User: The target is the molybdopterin converting factor small subunit from Bacillota: MIEVRLFATFREGREKVQFLDPKTYKNAYEVLDYLQIPYEDVAIYLINGRHAKLDDYIKEGDILAIFPPVGGG

The starting nanobody, numbered sequentially along its chain, is: EVQLVESGGGLVQPGGSLRLSCAASGFTSRPILTAWYRQAPGKGRELVAGIVYDGEIIYADSVKGRFTISRDNAKNTLYLQMNSLRPEDTAVYYCAAFVNNPRSRSDYIDYWGQGTLVTVSS

A model of the two together, with the target as the first chain:
């Protein structure tokens, strides 16, 4: 399983932590498709606390964190 | 101009404590994330603790219960209280801030301090 941590406005209508099977979701693009989060809305993406690209492969036990830009109005 | 200046690093024995400070100036917008990162020799730079723009605090699992991040908004200063230090906490600690990129929602502008060395050794 991987742990996907959602922050700020990404939590609206969603559980703030998602547990997904890395055999089903190979990278962040696939995770974002499942969550229905547009790719352009992801300002910061971390795998295990390190900055990552959306196409970096995800492996068993990974912890993903995704952050939107600051909403202002 | 944006500046981040860390202080408080040094040599400490295992089990000891240190408090890091990061003085911030020159920001014109709220960062997405304001955080402490660390880089151990031969490893990549990793998030240690952060404050998200909605106020949520995050920690790396390896430091939960031992480190505390806090912020003094009046002084524009970010702190990291490090207790129960271990040799594996030895690293250069960086203060960082990530702000919206006005040219792209899917990007950020990152600001980093020069780093402060923490050595945990007997």
């Amino acid at each position: 399983m991987i742990e996907v941590r959602l922050f700020a406005t990404f939590r609206e209508g969603r559980e703030k932590v998602q547990f997904l099977d890395p055999k089903t979701y190979k990278n962040a693009y696939e995770v974002l498709d499942y969550l229905q989060i547009p790719y352009e809305d992801v300002a910061i993406y971390l795998i295990n606390g390190r900055h990552a690209k959306l196409d970096d492969y995800i492996k068993e036990g990974d912890i993903l964190a995704i952050f939107p830009p600051v909403g202002g109005g | 101009e944006v500046q981040l200046v860390e202080s408080g690093g040094g040599l400490v024995q295992p089990g000891g404590s240190l408090r890091l400070s990061c003085a911030a100036s020159g920001f014109t917008s709220r960062p997405i994330l304001t955080a402490w990162y660390r880089q151990a020799p031969g490893k990549g730079r990793e998030l240690v603790a952060g404050i998200v723009y909605d106020g949520e605090i995050i920690y790396a699992d390896s430091v939960k219960g031992r480190f505390t991040i806090s912020r003094d908004n009046a002084k524009n200063t970010l702190y990291l209280q490090m207790n129960s230090l271990r040799p594996e906490d030895t690293a250069v600690y960086y203060c960082a801030a990530f702000v919206n990129n006005p040219r792209s929602r899917s990007d950020y502008i990152d600001y980093w301090g020069q780093g402060t060395l923490v050595t945990v050794s007997s």

All structures and binding effects here are computed rather than measured.

With I32Y+R105I, is binding tightened or loosened?

Model: Greatly loosened, by prediction. Binder I32 in CDR1 nestles against target I44, P69 and V70, while R105 in CDR3 forms a salt bridge with target D41 and touches P69. The variant has no reliable pose. Crowding by tyrosine or the lost charge could contribute.

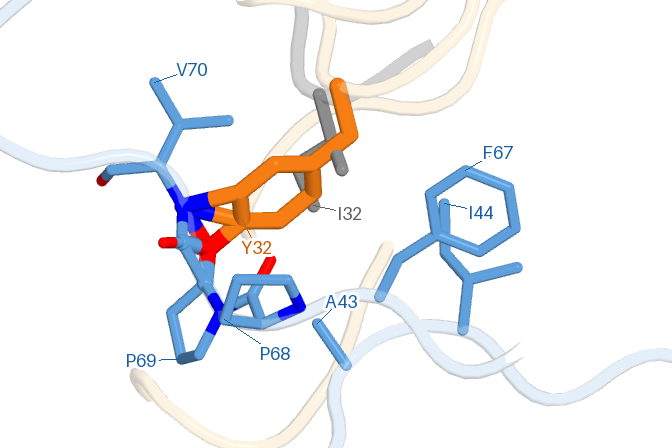
I32Y near target I44, P69 and V70, with the old side chain gray, the new one orange and target residues blue. Dashes in these pictures mark polar contacts in a single prediction; the text follows the consensus of the predictions, so the two can differ.

User: Is the binder improved by N100F+D107M?

Model: It appears not; predicted binding worsens sharply. In CDR3, N100 lies against target P69 and V70 and hydrogen-bonds to the V70 backbone, while binder D107 only grazes target V42 and A43. The variant cannot be placed confidently, but phenylalanine's side chain cannot supply that hydrogen bond.

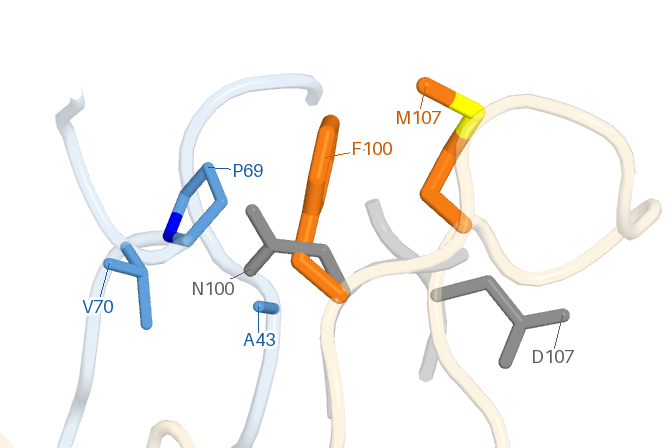
N100F+D107M laid onto the earlier pose, beside target A43, P69 and V70.

User: Is it a worse binder after S104R+D107S?

Model: No, it is predicted to bind far better and becomes the current lead. The contacts do not explain this: CDR3 position 104 has no steady partner either way, and 107 still just brushes target V42 and A43. A more positive loop might suit the target's acidic E40 and D41.

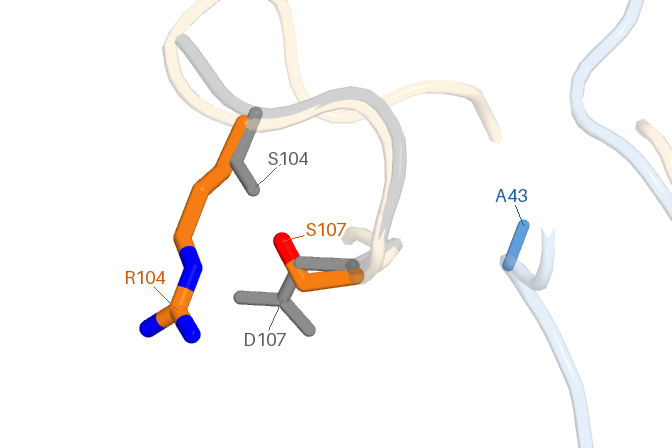
S104R+D107S with target A43.

User: Is binding preserved, improved or reduced following I32F+Y53E?

Model: Much reduced in the prediction, with no dependable pose. Y53 in CDR2 normally covers target A8, P69 and V70 and hydrogen-bonds to the P69 backbone. Glutamate may suit that nonpolar patch poorly, and a ring at binder position 32 may not fit.

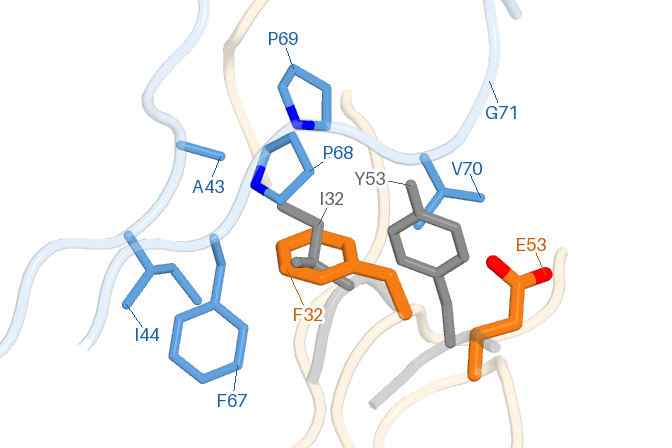
I32F+Y53E with target I44, F67, P69 and V70.

User: Does S106G improve or worsen binding?

Model: Neither; it is modelled as neutral, and the current lead keeps serine. S106 in CDR3 rests against target E40, whereas glycine makes a backbone-to-backbone hydrogen bond with it. One contact may offset the other.

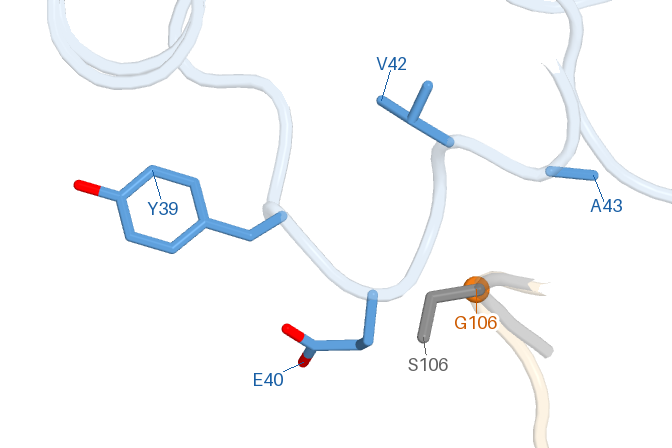
S106G with target Y39, E40, V42 and A43.

User: Should R30I+I58E be considered a gain-of-binding variant?

Model: Yes, it gains predicted binding, and both substitutions carry forward. CDR1 position 30 skims target V70 before and after. In CDR2, I58 touches target F7 and F67; glutamate keeps F7, gives up F67 and forms a salt bridge with target R5. Binder V52 also gains target F7, and binder E56 adds packing against target R11 and a hydrogen bond to the A8 backbone. Charge pairing plausibly helps, though neither substitution is tested alone.

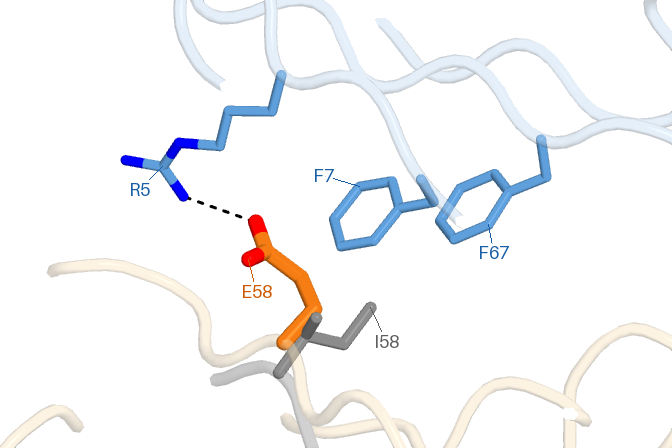
I58E with target R5, F7 and F67.

User: With R105L, is binding tightened or loosened?

Model: Seemingly neither, as computed, so R105 stays. Leucine loses the salt bridge to target D41 but still meets P69, suggesting that this charge pair is dispensable.

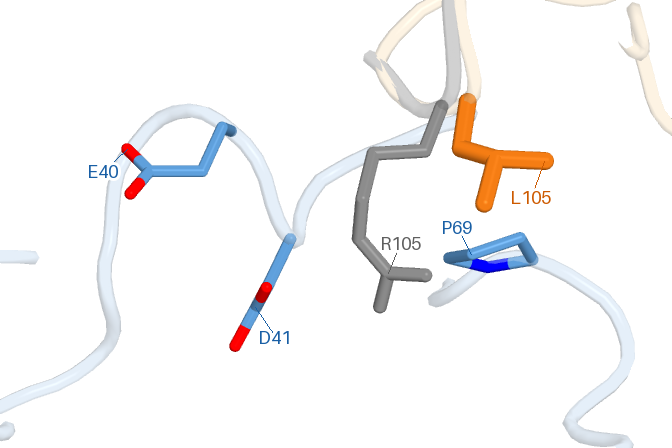
R105L with target E40, D41 and P69.

User: Is the current lead improved by Y53N+E58R?

Model: It appears not; predicted binding falls steeply, and the pose is uncertain. Asparagine offers less surface than tyrosine to target A8, P69 and V70, while arginine replaces the partner of target R5 with a like charge. Either could hurt.

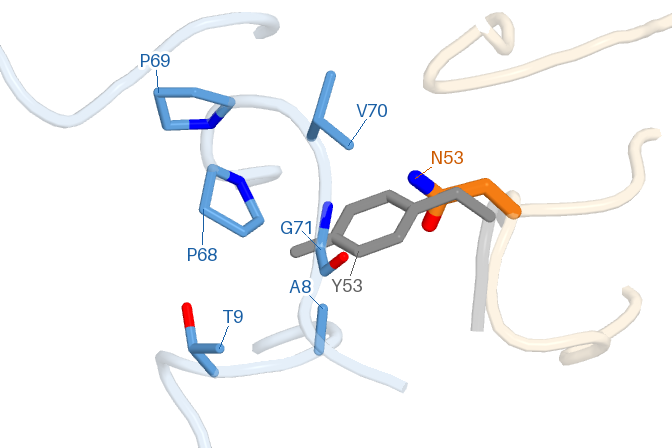
Y53N with target A8, P69 and V70.

User: Does Y108I make a worse binder than the current lead?

Model: Yes, far worse by prediction. Y108 in CDR3 contacts target I44 and H51 and hydrogen-bonds to H51. Isoleucine reaches only target A43 and I44, and binder R105 loses target P69. Tyrosine's reach and hydroxyl both seem useful here.

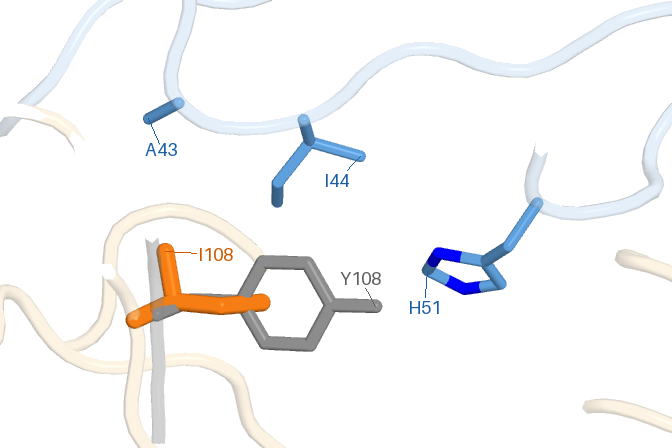
Y108I with target A43, I44 and H51.

User: Is binding preserved, improved or reduced following N100Y+S106Y?

Model: Predicted binding is heavily reduced, and no convincing pose emerges. The binder gives up the amide that bonds to the backbone of target V70 and adds bulk where serine meets target E40. This round cannot separate those effects.

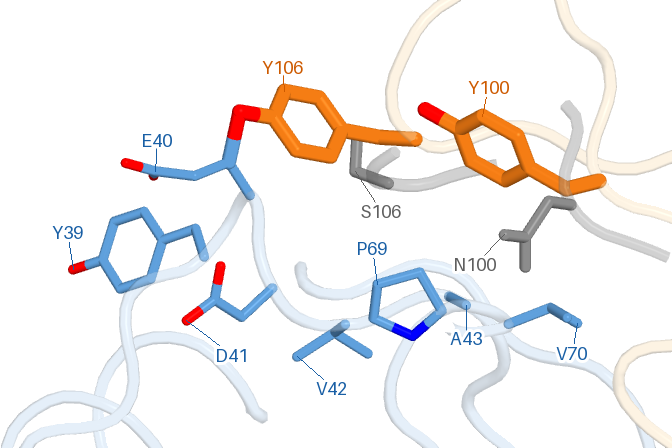
N100Y+S106Y with target E40, P69 and V70.

User: Can you tell me whether Y53E+S107T improves or worsens binding?

Model: It is expected to worsen it greatly. Binder E53 retains only target V70, losing A8, P69 and the backbone hydrogen bond. Binder T107 has no steady contact, and R105 slips off target P69. Losing the aromatic cover is a likely cause, though it is not isolated.

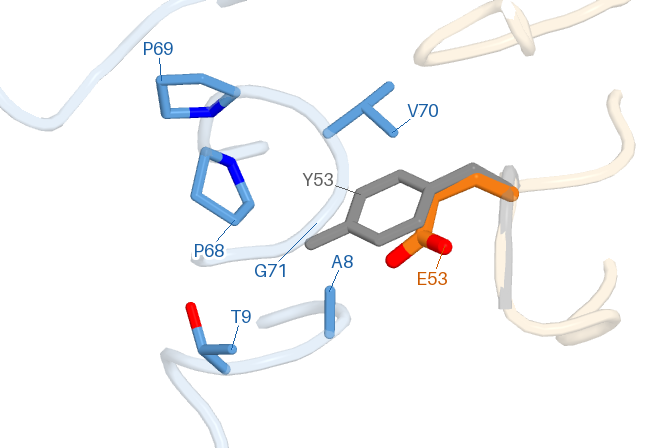
Y53E with target A8, P69 and V70.

User: Does S107D+Y108E count as a gain-of-binding variant?

Model: No, it loses much of its predicted binding and has no trustworthy pose. It removes the ring that meets target I44 and H51, and adds acidic groups to a loop near target E40 and D41, which may repel them.

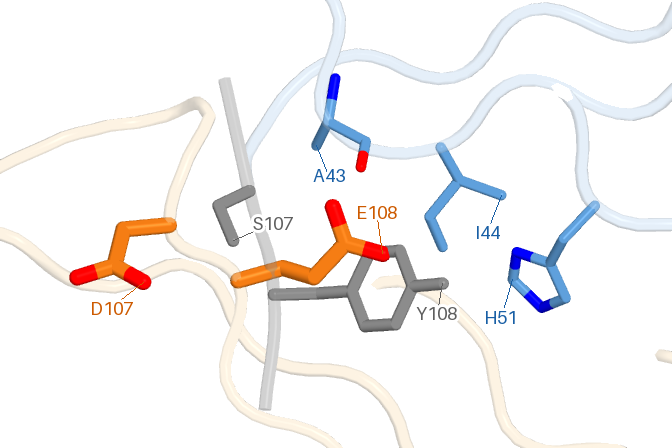
S107D+Y108E with target A43, I44 and H51.

User: With S106Y alone, is binding tightened or loosened?

Model: Loosened, the prediction says. Tyrosine touches target E40 as serine does, but binder R105 loses its packing with target P69, and binder Y108 with target H51. The larger side chain may displace the loop.

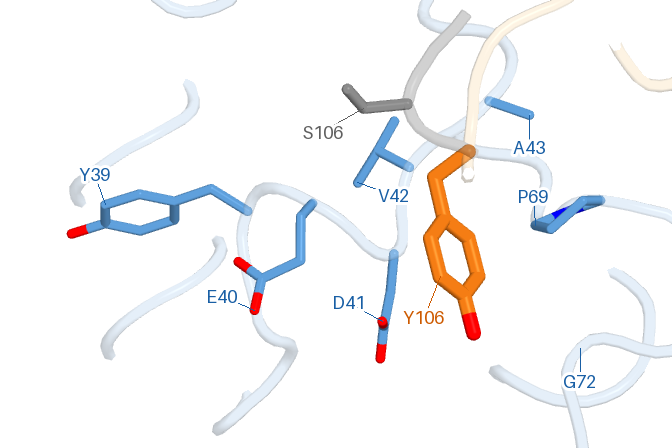
S106Y with target E40, D41 and P69.

User: Is the binder improved by D54N?

Model: It appears so in the prediction, and this becomes the current lead. Both side chains at this CDR2 position touch target A8, and binder Y53 actually loses its hydrogen bond to target P69, so the contacts do not explain the gain. A neutral amide may be easier to bury beside alanine.

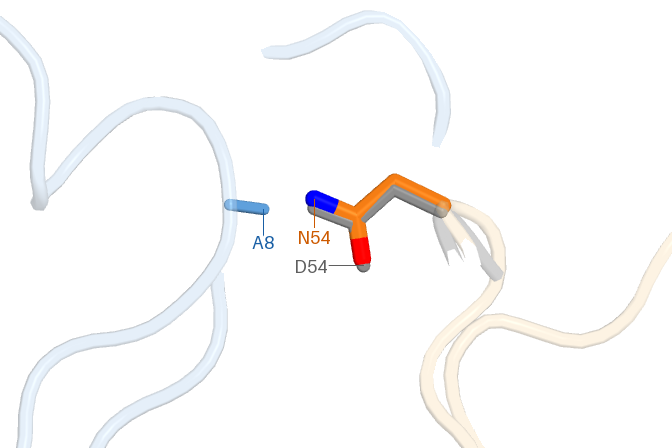
D54N with target A8.

User: Is it a worse binder after E58F+N100L?

Model: Yes, it is computed to bind far worse, with no settled pose. These nonpolar side chains can make neither the salt bridge to target R5 nor the hydrogen bond to target V70, and either loss could matter.

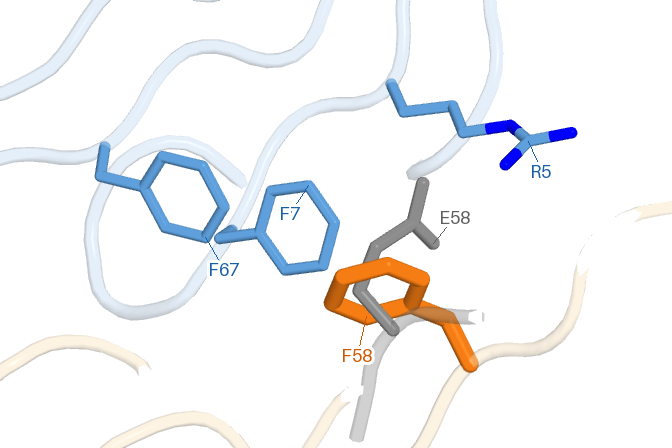
E58F with target R5, F7 and F67.

User: Is binding preserved, improved or reduced following I32Y alone?

Model: Severely reduced, by prediction, and the binder cannot be placed reliably. Tyrosine is enough to do this by itself, probably because the space isoleucine fills between target I44, P69 and V70 is too tight for a ring.

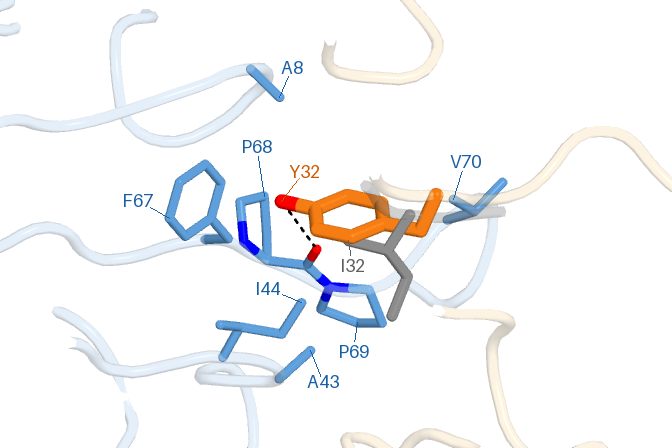
I32Y with target I44, F67, P69 and V70.

User: Which design ranks highest overall?

Model: The one carrying R30I+D54N+I58E+S104R+D107S, which has a confidently modelled interface and far better predicted binding than the start: EVQLVESGGGLVQPGGSLRLSCAASGFTSIPILTAWYRQAPGKGRELVAGIVYNGEIEYADSVKGRFTISRDNAKNTLYLQMNSLRPEDTAVYYCAAFVNNPRRRSSYIDYWGQGTLVTVSS

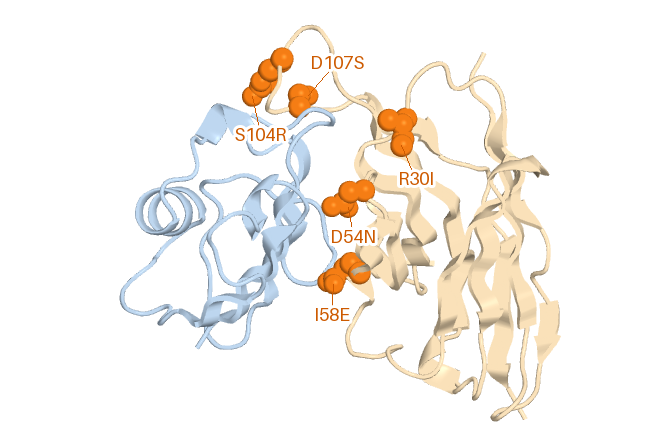
The whole final complex, with the target pale blue, the binder pale orange and side chains that differ from the start as orange spheres.

User: What does this target want from a binder?

Model: The predictions favor a close fit around target I44, P69 and V70, with a compact aliphatic side chain at binder position 32, tyrosine at 53 and a hydrogen-bonding asparagine at 100. The evidence for the latter two comes only from paired substitutions. Binder Y108 should reach target H51, which binder Y37 and F98 also contact.

Around that core, they favor glutamate at binder position 58 facing target R5, a neutral amide at binder 54, a small residue at 106, and R104 together with S107. Position 105 accepts arginine or leucine. They disfavor rings at 32, bulk at 106, and variants that replace Y53, N100 or Y108.